User: An arginine stands in a loop of my target, flanked by an alanine and a proline, offering both a charge and a long greasy stem. The target is a DUF1508 domain-containing protein from Streptomyces, and the binder is an antibody Fv.

Target: MTVTKDVDGADGGERPDTSGARCRIDVDADGAYSWRVVAQNGRVVAVSARPYGEYGHCRSAFETLCRDHAELAGAVQHTAGGNGWMWLLRDAAGGVVAVSARPYERHSTCRAAWQRFRALLTDMVEVTGSCP

Starting Fv: VH: QVQLQESGPGLVKPSETLSLTCTVSGGFISRDYWSWVRQPPGKGLEWIGYIDDSRNTYYNPSLKSRLTISVDMSKSQFSLTLSSATAADTAVYYCARSSPELPPGTIDYWGQGTLVTVSS VL: DIVMTQSPLSLPVTPGEPASISCRSSQSAGYPDRPQRLAWYLQKPGQSPQLLIYLMLLRFSGVPDRFSGSGSGTDFTLKISRVEAEDVGVYYCMQIRYKSNTFGQGTRLEIK

Folding the sequences together gives this model.
């Protein structure tokens, strides 16, 4: 129920509550598939760290991330320019699987952002991780 | 700790095939991306290609028609062949690793390099 | 094909002074709203290249904090806040894409 289509543009109707972020899978000019998580406000909060050659592989990778989110290790890193923080999410073997879409001004904000991202993954597992 | 060692003939005749092998020790070849990069004497770095963790290969378009990169898991080796060699292929050839601890495609470790001269 | 253009190609620097190296991509390598996959490398005389900066912004382990990276879109910069003698060498940017990677032509940093 987290992904809905607007069936009309009527101002009097409310869109169904999507209750969180959505996963989008894109293909670029190189033919690479990647996923991104878009918050309710339209901001991209997380992106795949890896490109994928096929849509199905990309979708399966995101679904695995949702199922296994508790096994992932988050790290907050200071940017080299000194004015920001980014988070990286690693699988059990230490491989980077997800990164923050943008730097954050404070370490605490960056840490909170990755914690919120983990919470969003929990919600997406309950809705069976429907990517378009 | 991971180590990379390039090996192969240092001299290749024109029109022959340039062949190099990179031997990997101290790590698992199956998770990393493996790259070849070359540097003609006195010139800059040129990316040749890589093989990803699903064994797909990606090649520099200017070399693609002559180029093969492959992996041999049982020997912990990956290889480069470049057919129809010319003097323009004279360079130091580096094998290189992109570890899973960095975003894919970022080279974090380089071999020592080996000079290959294409000359009659 | 992507072309990475570095400037300057030769950079003489007095020790202790700052240095700045620019790299420009002929095309954006990235997707909208995601980190730029750009790396910086140093090749010291007689050595293999070594990684300095990845994801445009992150310093690799063991790299001194006088090195920093920045940029947006197609324009990227490596800065050295205070050049030391061991910083001599050729600096390369590299744009990382799915099917190919592209090096800039290099910037030779020298002590004058």

Expert: That is target R50, which starts out in a salt bridge with HC D53. HC and LC denote the binder's heavy and light chains, each numbered sequentially. The structures and binding effects here all come from computation, not experiment. Each design is compared with the incumbent, the best so far.

User: Would LC R37F bind better or worse than the starting design?

Expert: Far worse, by prediction. This CDR-L1 arginine only grazes target P51, and with phenylalanine no reliable binding arrangement emerges. So slight a contact doesn't explain the loss.

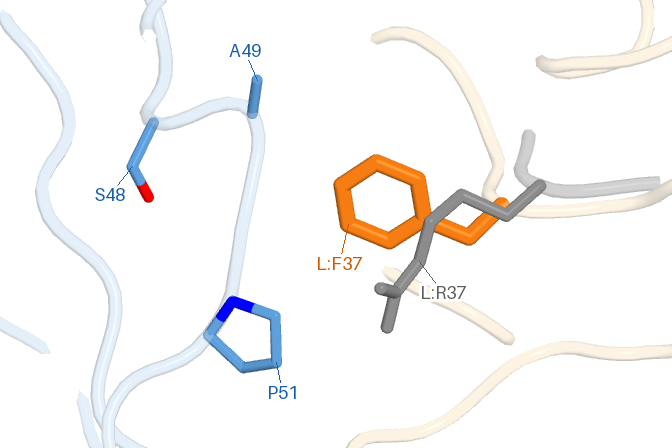
LC R37F near target S48, A49 and P51, with the old side chain gray, the new one orange and target residues blue. Dashes in these pictures mark polar contacts in a single prediction; only those that persist from model to model count as bonds in the text.

User: Consider LC Y98H. Does it raise, lower or preserve binding?

Expert: It lowers predicted binding. The CDR-L3 tyrosine lies against target A32, P51, Y52 and G53, and hydrogen-bonds to the G53 backbone. Histidine keeps only A32 and P51. Its shorter reach may cost more than new contacts from LC R37 and L58 repay.

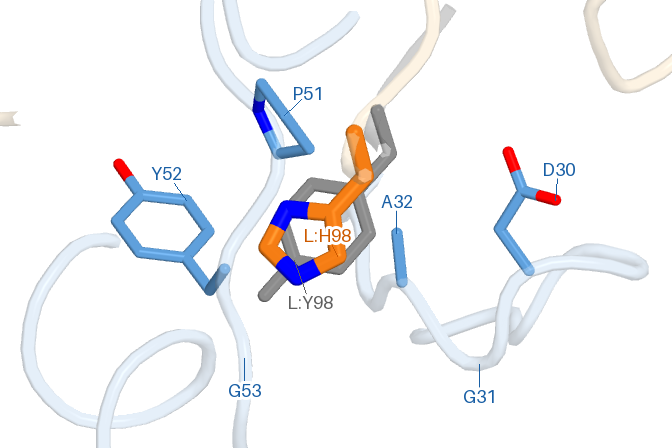
LC Y98H with target A32, P51, Y52 and G53.

User: Quick check on HC R31F + LC Y31R + LC L58Y + LC Y98F: gain, loss or wash?

Expert: A large predicted loss, with no dependable pose. HC R31 gives up the charge that pairs with target D91, and LC Y98 the hydroxyl available for hydrogen bonding. LC Y31's contact with target D28 and LC L58's with T79 and M86 are also at stake. No one substitution can be blamed.

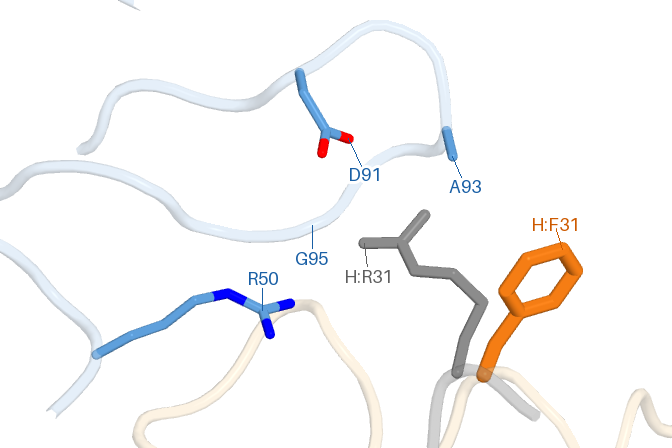
HC R31F near target D91 and A93, with the variant overlaid on the earlier design's pose.

User: Would LC Y31P bind better or worse than the incumbent?

Expert: Better, in the model, so it becomes the incumbent. Tyrosine rests against target D28, while proline makes no lasting contact, and neighboring residues lose contacts with target S34, V44 and M86. None of that explains a gain, though proline may favorably stiffen CDR-L1.

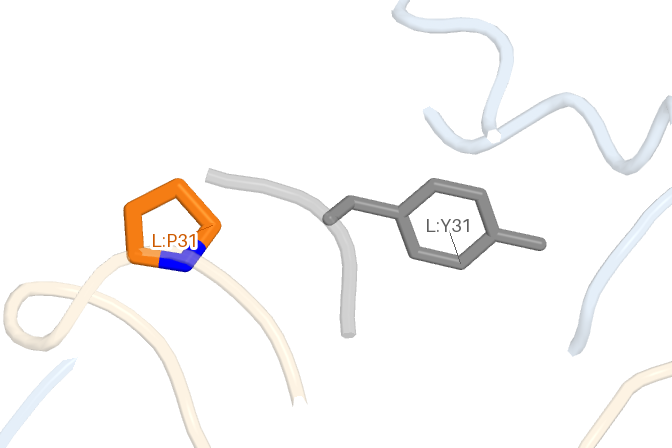
LC Y31P, with the old binder overlaid on the new pose and no target residue close enough to draw.

User: Consider HC P100S + HC P104Y + LC L55E + LC R97S. What happens to binding?

Expert: It is predicted to fall sharply. HC S100 keeps the backbone hydrogen bond to target V96. HC Y104 extends proline's contact with target R50 to A49 and P51, bonding to the A49 backbone. However, LC E55 loses a faint touch on target V99, and LC S97 trades a salt bridge with target D30 for a hydrogen bond. Those changes may outweigh the added packing.

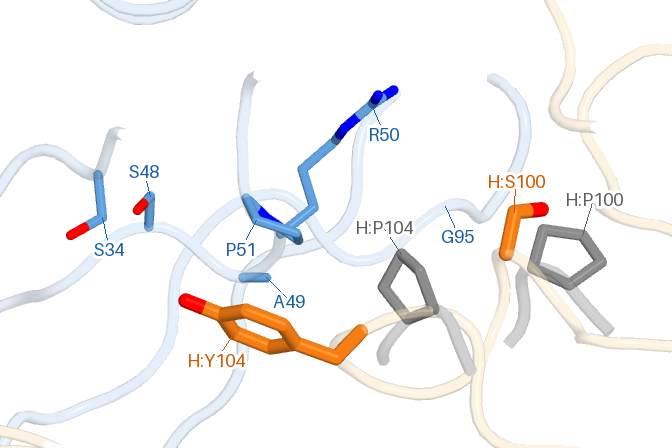
HC P104Y and HC P100S with target A49, R50, P51 and G95.

User: LC R37Y: gain, loss or wash?

Expert: A large computed loss. Where arginine skims target A49 through P51, tyrosine presses against A49 and R50 and hydrogen-bonds to the S48 backbone. Meanwhile LC Y98 loses its bond to target G53, so the ring may unsettle its surroundings.

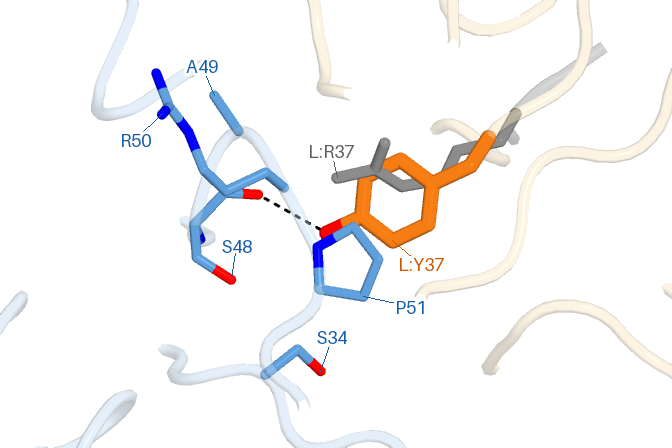
LC R37Y with target S48, A49, R50 and P51.

User: Would LC P35W do better or worse?

Expert: Much worse, as modelled. This CDR-L1 proline nestles among target V47, V99 and A101, and the tryptophan variant finds no trustworthy pose. The patch is hydrophobic, but probably suits only a compact side chain.

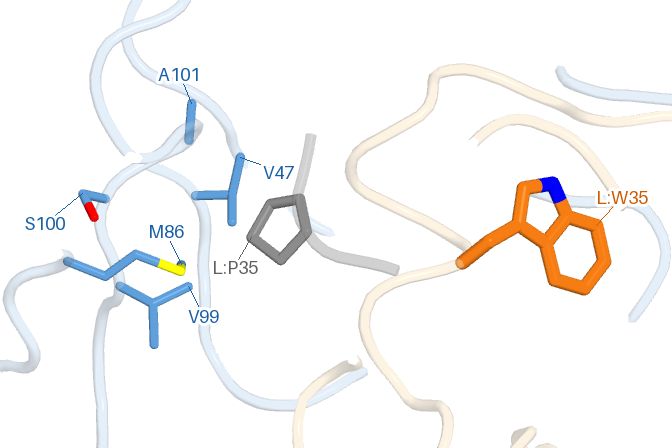
LC P35W near target V47, V99 and A101, with the variant overlaid on the earlier design's pose.

User: Consider LC D33Y. Does it raise, lower or preserve binding?

Expert: It roughly preserves predicted binding, and the incumbent stays. Aspartate hardly reaches target V44 and A101, whereas tyrosine lies against R36 and V44 and hydrogen-bonds to D26 and R36. But LC P35 slips off target V47 and LC L57 off target P103, so gains and losses may cancel.

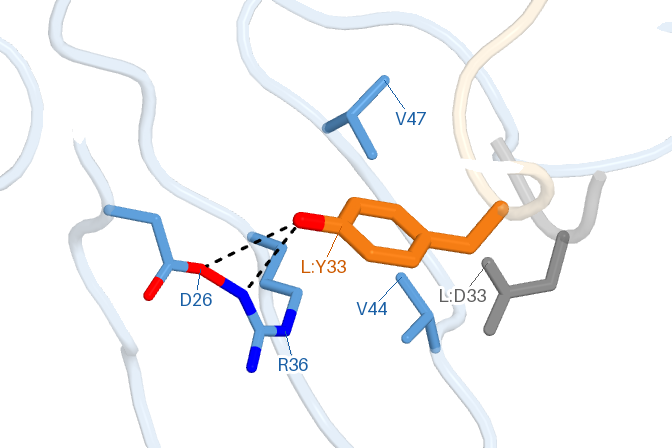
LC D33Y with target D26, R36 and V44.

User: HC L102P + LC R37I + LC L55I + LC Y98S: gain, loss or wash?

Expert: A heavy predicted loss, without a credible pose. The first three positions only brush the target, at V96, A49 through P51, and V99 respectively. Serine at LC 98 removes a broad ring from target A32 and P51, a plausible cause that this combination can't isolate.

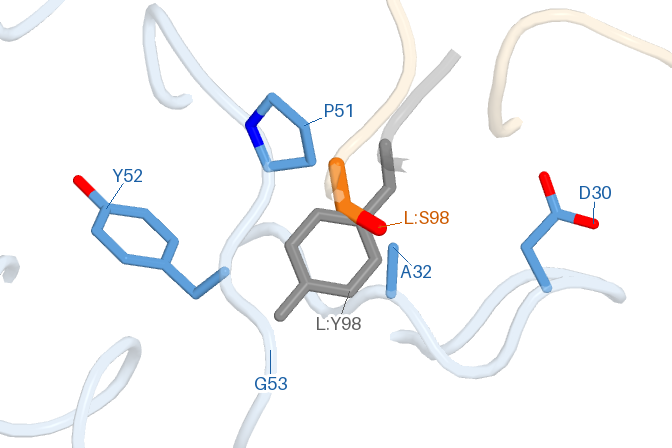
LC Y98S with target A32, P51, Y52 and G53.

User: Would LC R97S alone bind better or worse?

Expert: Far worse, the prediction says. The CDR-L3 salt bridge to target D30 again becomes a neutral hydrogen bond. That carboxylate apparently prefers a long, positive partner, and this substitution could account for the earlier combination's loss.

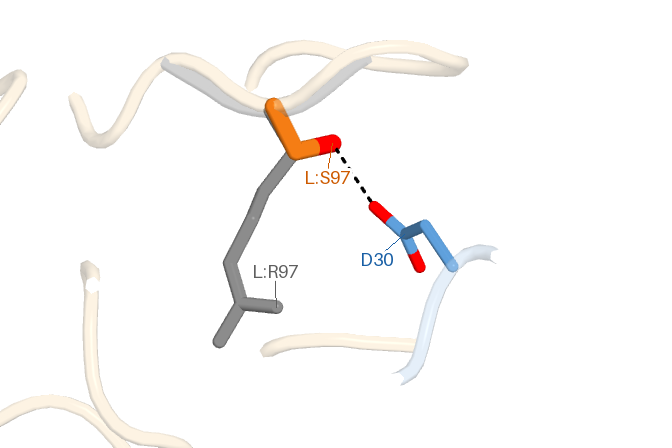
LC R97S with target D30.

User: Consider HC R31M. What does it do to binding?

Expert: It greatly lowers modelled binding. This CDR-H1 arginine, paired with target D91 at the start, here rests on target A93 and hydrogen-bonds to its backbone. Methionine just grazes A93. Length without hydrogen-bond donors seems insufficient beside this acidic loop.

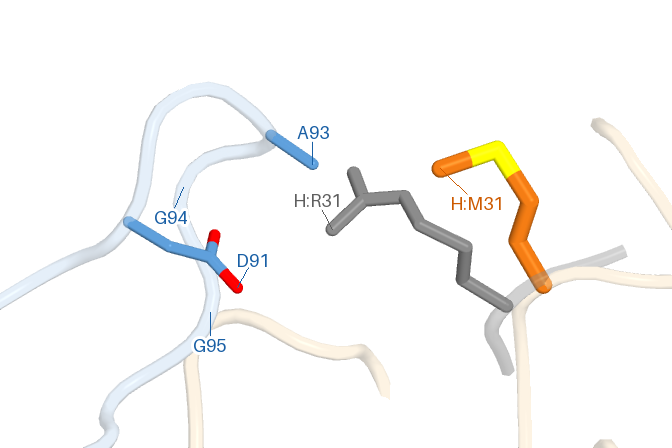
HC R31M with target D91, A93, G94 and G95.

User: Quick check on LC R34K: gain, loss or wash?

Expert: A large predicted loss. The CDR-L1 arginine forms a salt bridge with target D26 and lies along V47 and R36, despite R36's like charge. Lysine retains only glancing contact with target S34 and A101. Arginine's flat guanidinium, able to stack as well as pair, probably matters beyond its charge.

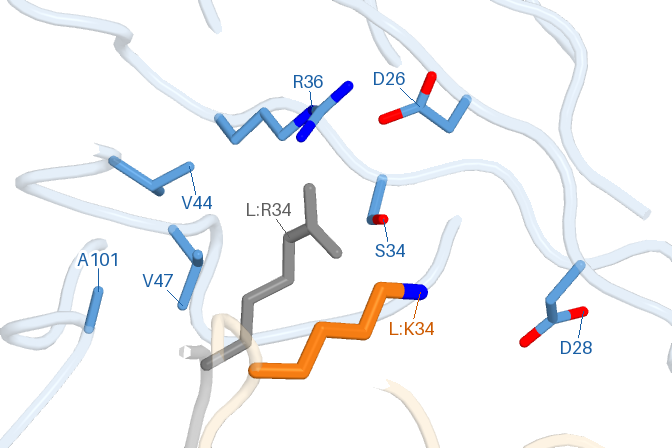
LC R34K with target D26, R36 and V47.

User: Would HC P104S bind better or worse?

Expert: Better, by prediction, and it joins LC Y31P in the incumbent. This CDR-H3 proline leans on target R50, while serine makes a backbone-to-backbone hydrogen bond with A49. Neighboring HC P103 also settles against target A49, L88 and V96. Replacing proline frees a backbone NH and may let the loop seat more closely.

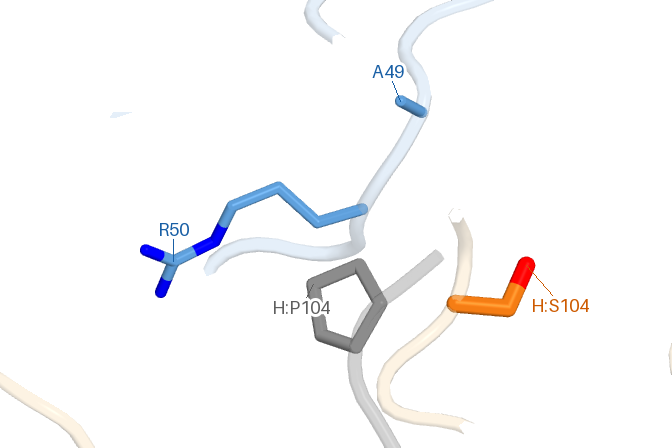
HC P104S with target A49 and R50.

User: Consider LC P35W on this incumbent. Does it raise, lower or preserve binding?

Expert: It lowers predicted binding steeply again. Tryptophan now has a pose, touching target M86, V99 and P103 and bonding to the S100 backbone, but it abandons proline's contacts with V47 and A101. The bulky ring seems unable to occupy proline's niche.

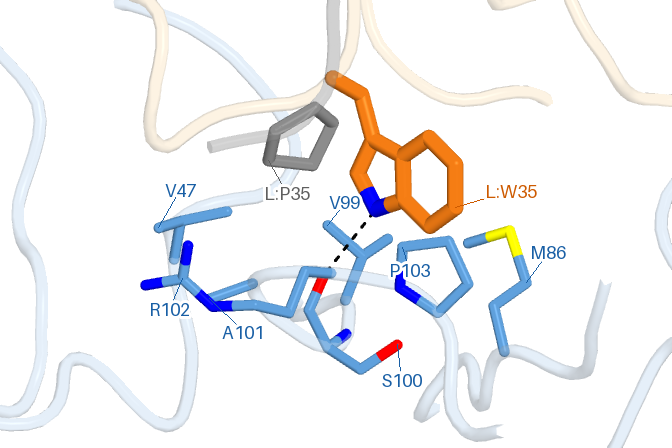
LC P35W with target M86, V99, S100 and P103.

User: HC D53Y + HC L102I + HC S104T + LC L57N: gain, loss or wash?

Expert: A large computed loss. HC Y53 replaces the salt bridge to target R50 with a hydrogen bond and packing, HC I102 loses a faint touch on target V96, and HC T104 loses the backbone bond to target A49. LC N57 keeps leucine's contacts with target T79 and A80. Suspicion falls on the HC changes, though none is isolated.

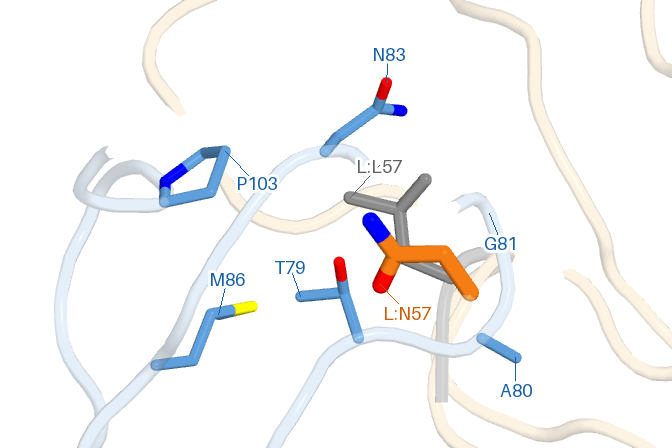
LC L57N with target T79, A80 and P103.

User: Would HC E101S bind better or worse?

Expert: Neither; the prediction is about the same, so the incumbent stands. Both residues hydrogen-bond to target R90 through their backbone, which likely makes the acidic side chain dispensable. HC P103 loses touch with target L88 at no evident cost.

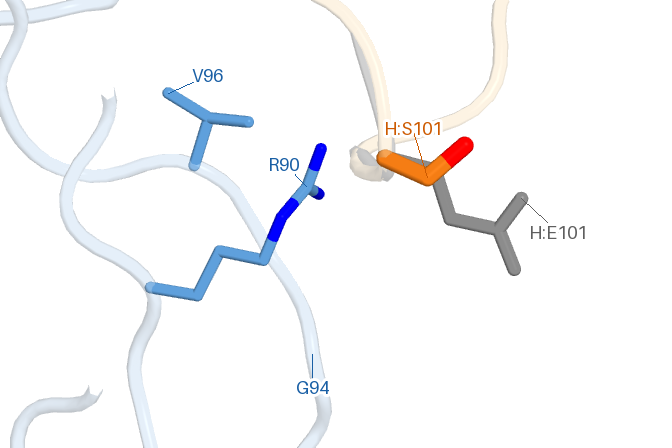
HC E101S with target R90, G94 and V96.

User: Consider HC E101S + HC G105F + LC R37F + LC Y98L. What happens to binding?

Expert: Predicted binding rises, and all four carry forward. HC S101 keeps the bond to target R90. HC F105 covers target R50 and P51, where glycine had no stable contact, and LC F37 shifts from arginine's spot at P51 to A49. LC L98 holds target A32 and P51 but releases Y52 and G53, while the LC K99 and S100 backbones gain bonds to target D30. The HC D53 salt bridge to R50 disappears.

The new ring over the arginine stem and proline is an appealing explanation, but it isn't tested alone. LC R37F fares badly by itself in the starting design, so its effect probably depends on its neighbors.

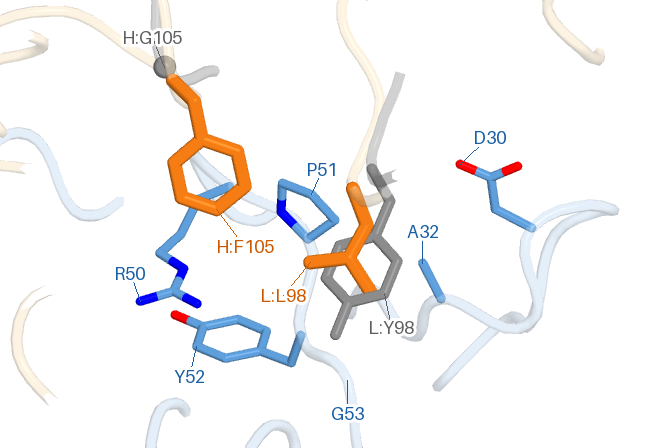
LC Y98L and HC G105F with target A32, R50 and P51.

User: Which design is best overall?

Expert: That one, carrying HC E101S + HC P104S + HC G105F + LC Y31P + LC R37F + LC Y98L. It is predicted to bind far better than the start, with a confidently modelled interface.

Final Fv: VH: QVQLQESGPGLVKPSETLSLTCTVSGGFISRDYWSWVRQPPGKGLEWIGYIDDSRNTYYNPSLKSRLTISVDMSKSQFSLTLSSATAADTAVYYCARSSPSLPSFTIDYWGQGTLVTVSS VL: DIVMTQSPLSLPVTPGEPASISCRSSQSAGPPDRPQFLAWYLQKPGQSPQLLIYLMLLRFSGVPDRFSGSGSGTDFTLKISRVEAEDVGVYYCMQIRLKSNTFGQGTRLEIK

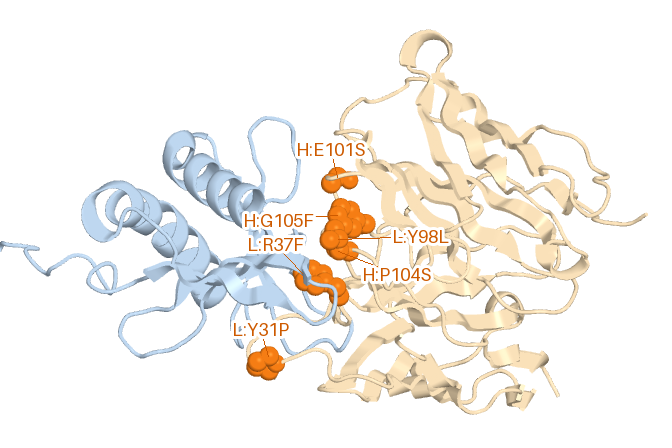
The final complex, with the target pale blue, the binder pale orange and side chains that differ from the start as orange spheres.

User: What does this target want from a binder?

Expert: The predictions favor arginines facing its aspartates: HC R31 at target D91, LC R34 at D26 and LC R97 at D30. They favor a compact LC P35 against target V47, V99 and A101, proline at LC 31, and serine at HC 104, where the backbone bonds to target A49.

The CDR-H3 backbone also holds target R90 and V96, while LC L55, L57 and L58 cover the surface around target T79, M86 and V99. Around target A32 and A49 through P51, hydrophobic HC F105, LC F37 and LC L98 are favored as a set.

The predictions argue against replacing those three arginines, even with lysine at LC 34, and against tryptophan at LC 35, histidine at LC 98 or a lone aromatic substitution at LC 37. Extra contacts often bring no predicted gain when existing ones are displaced.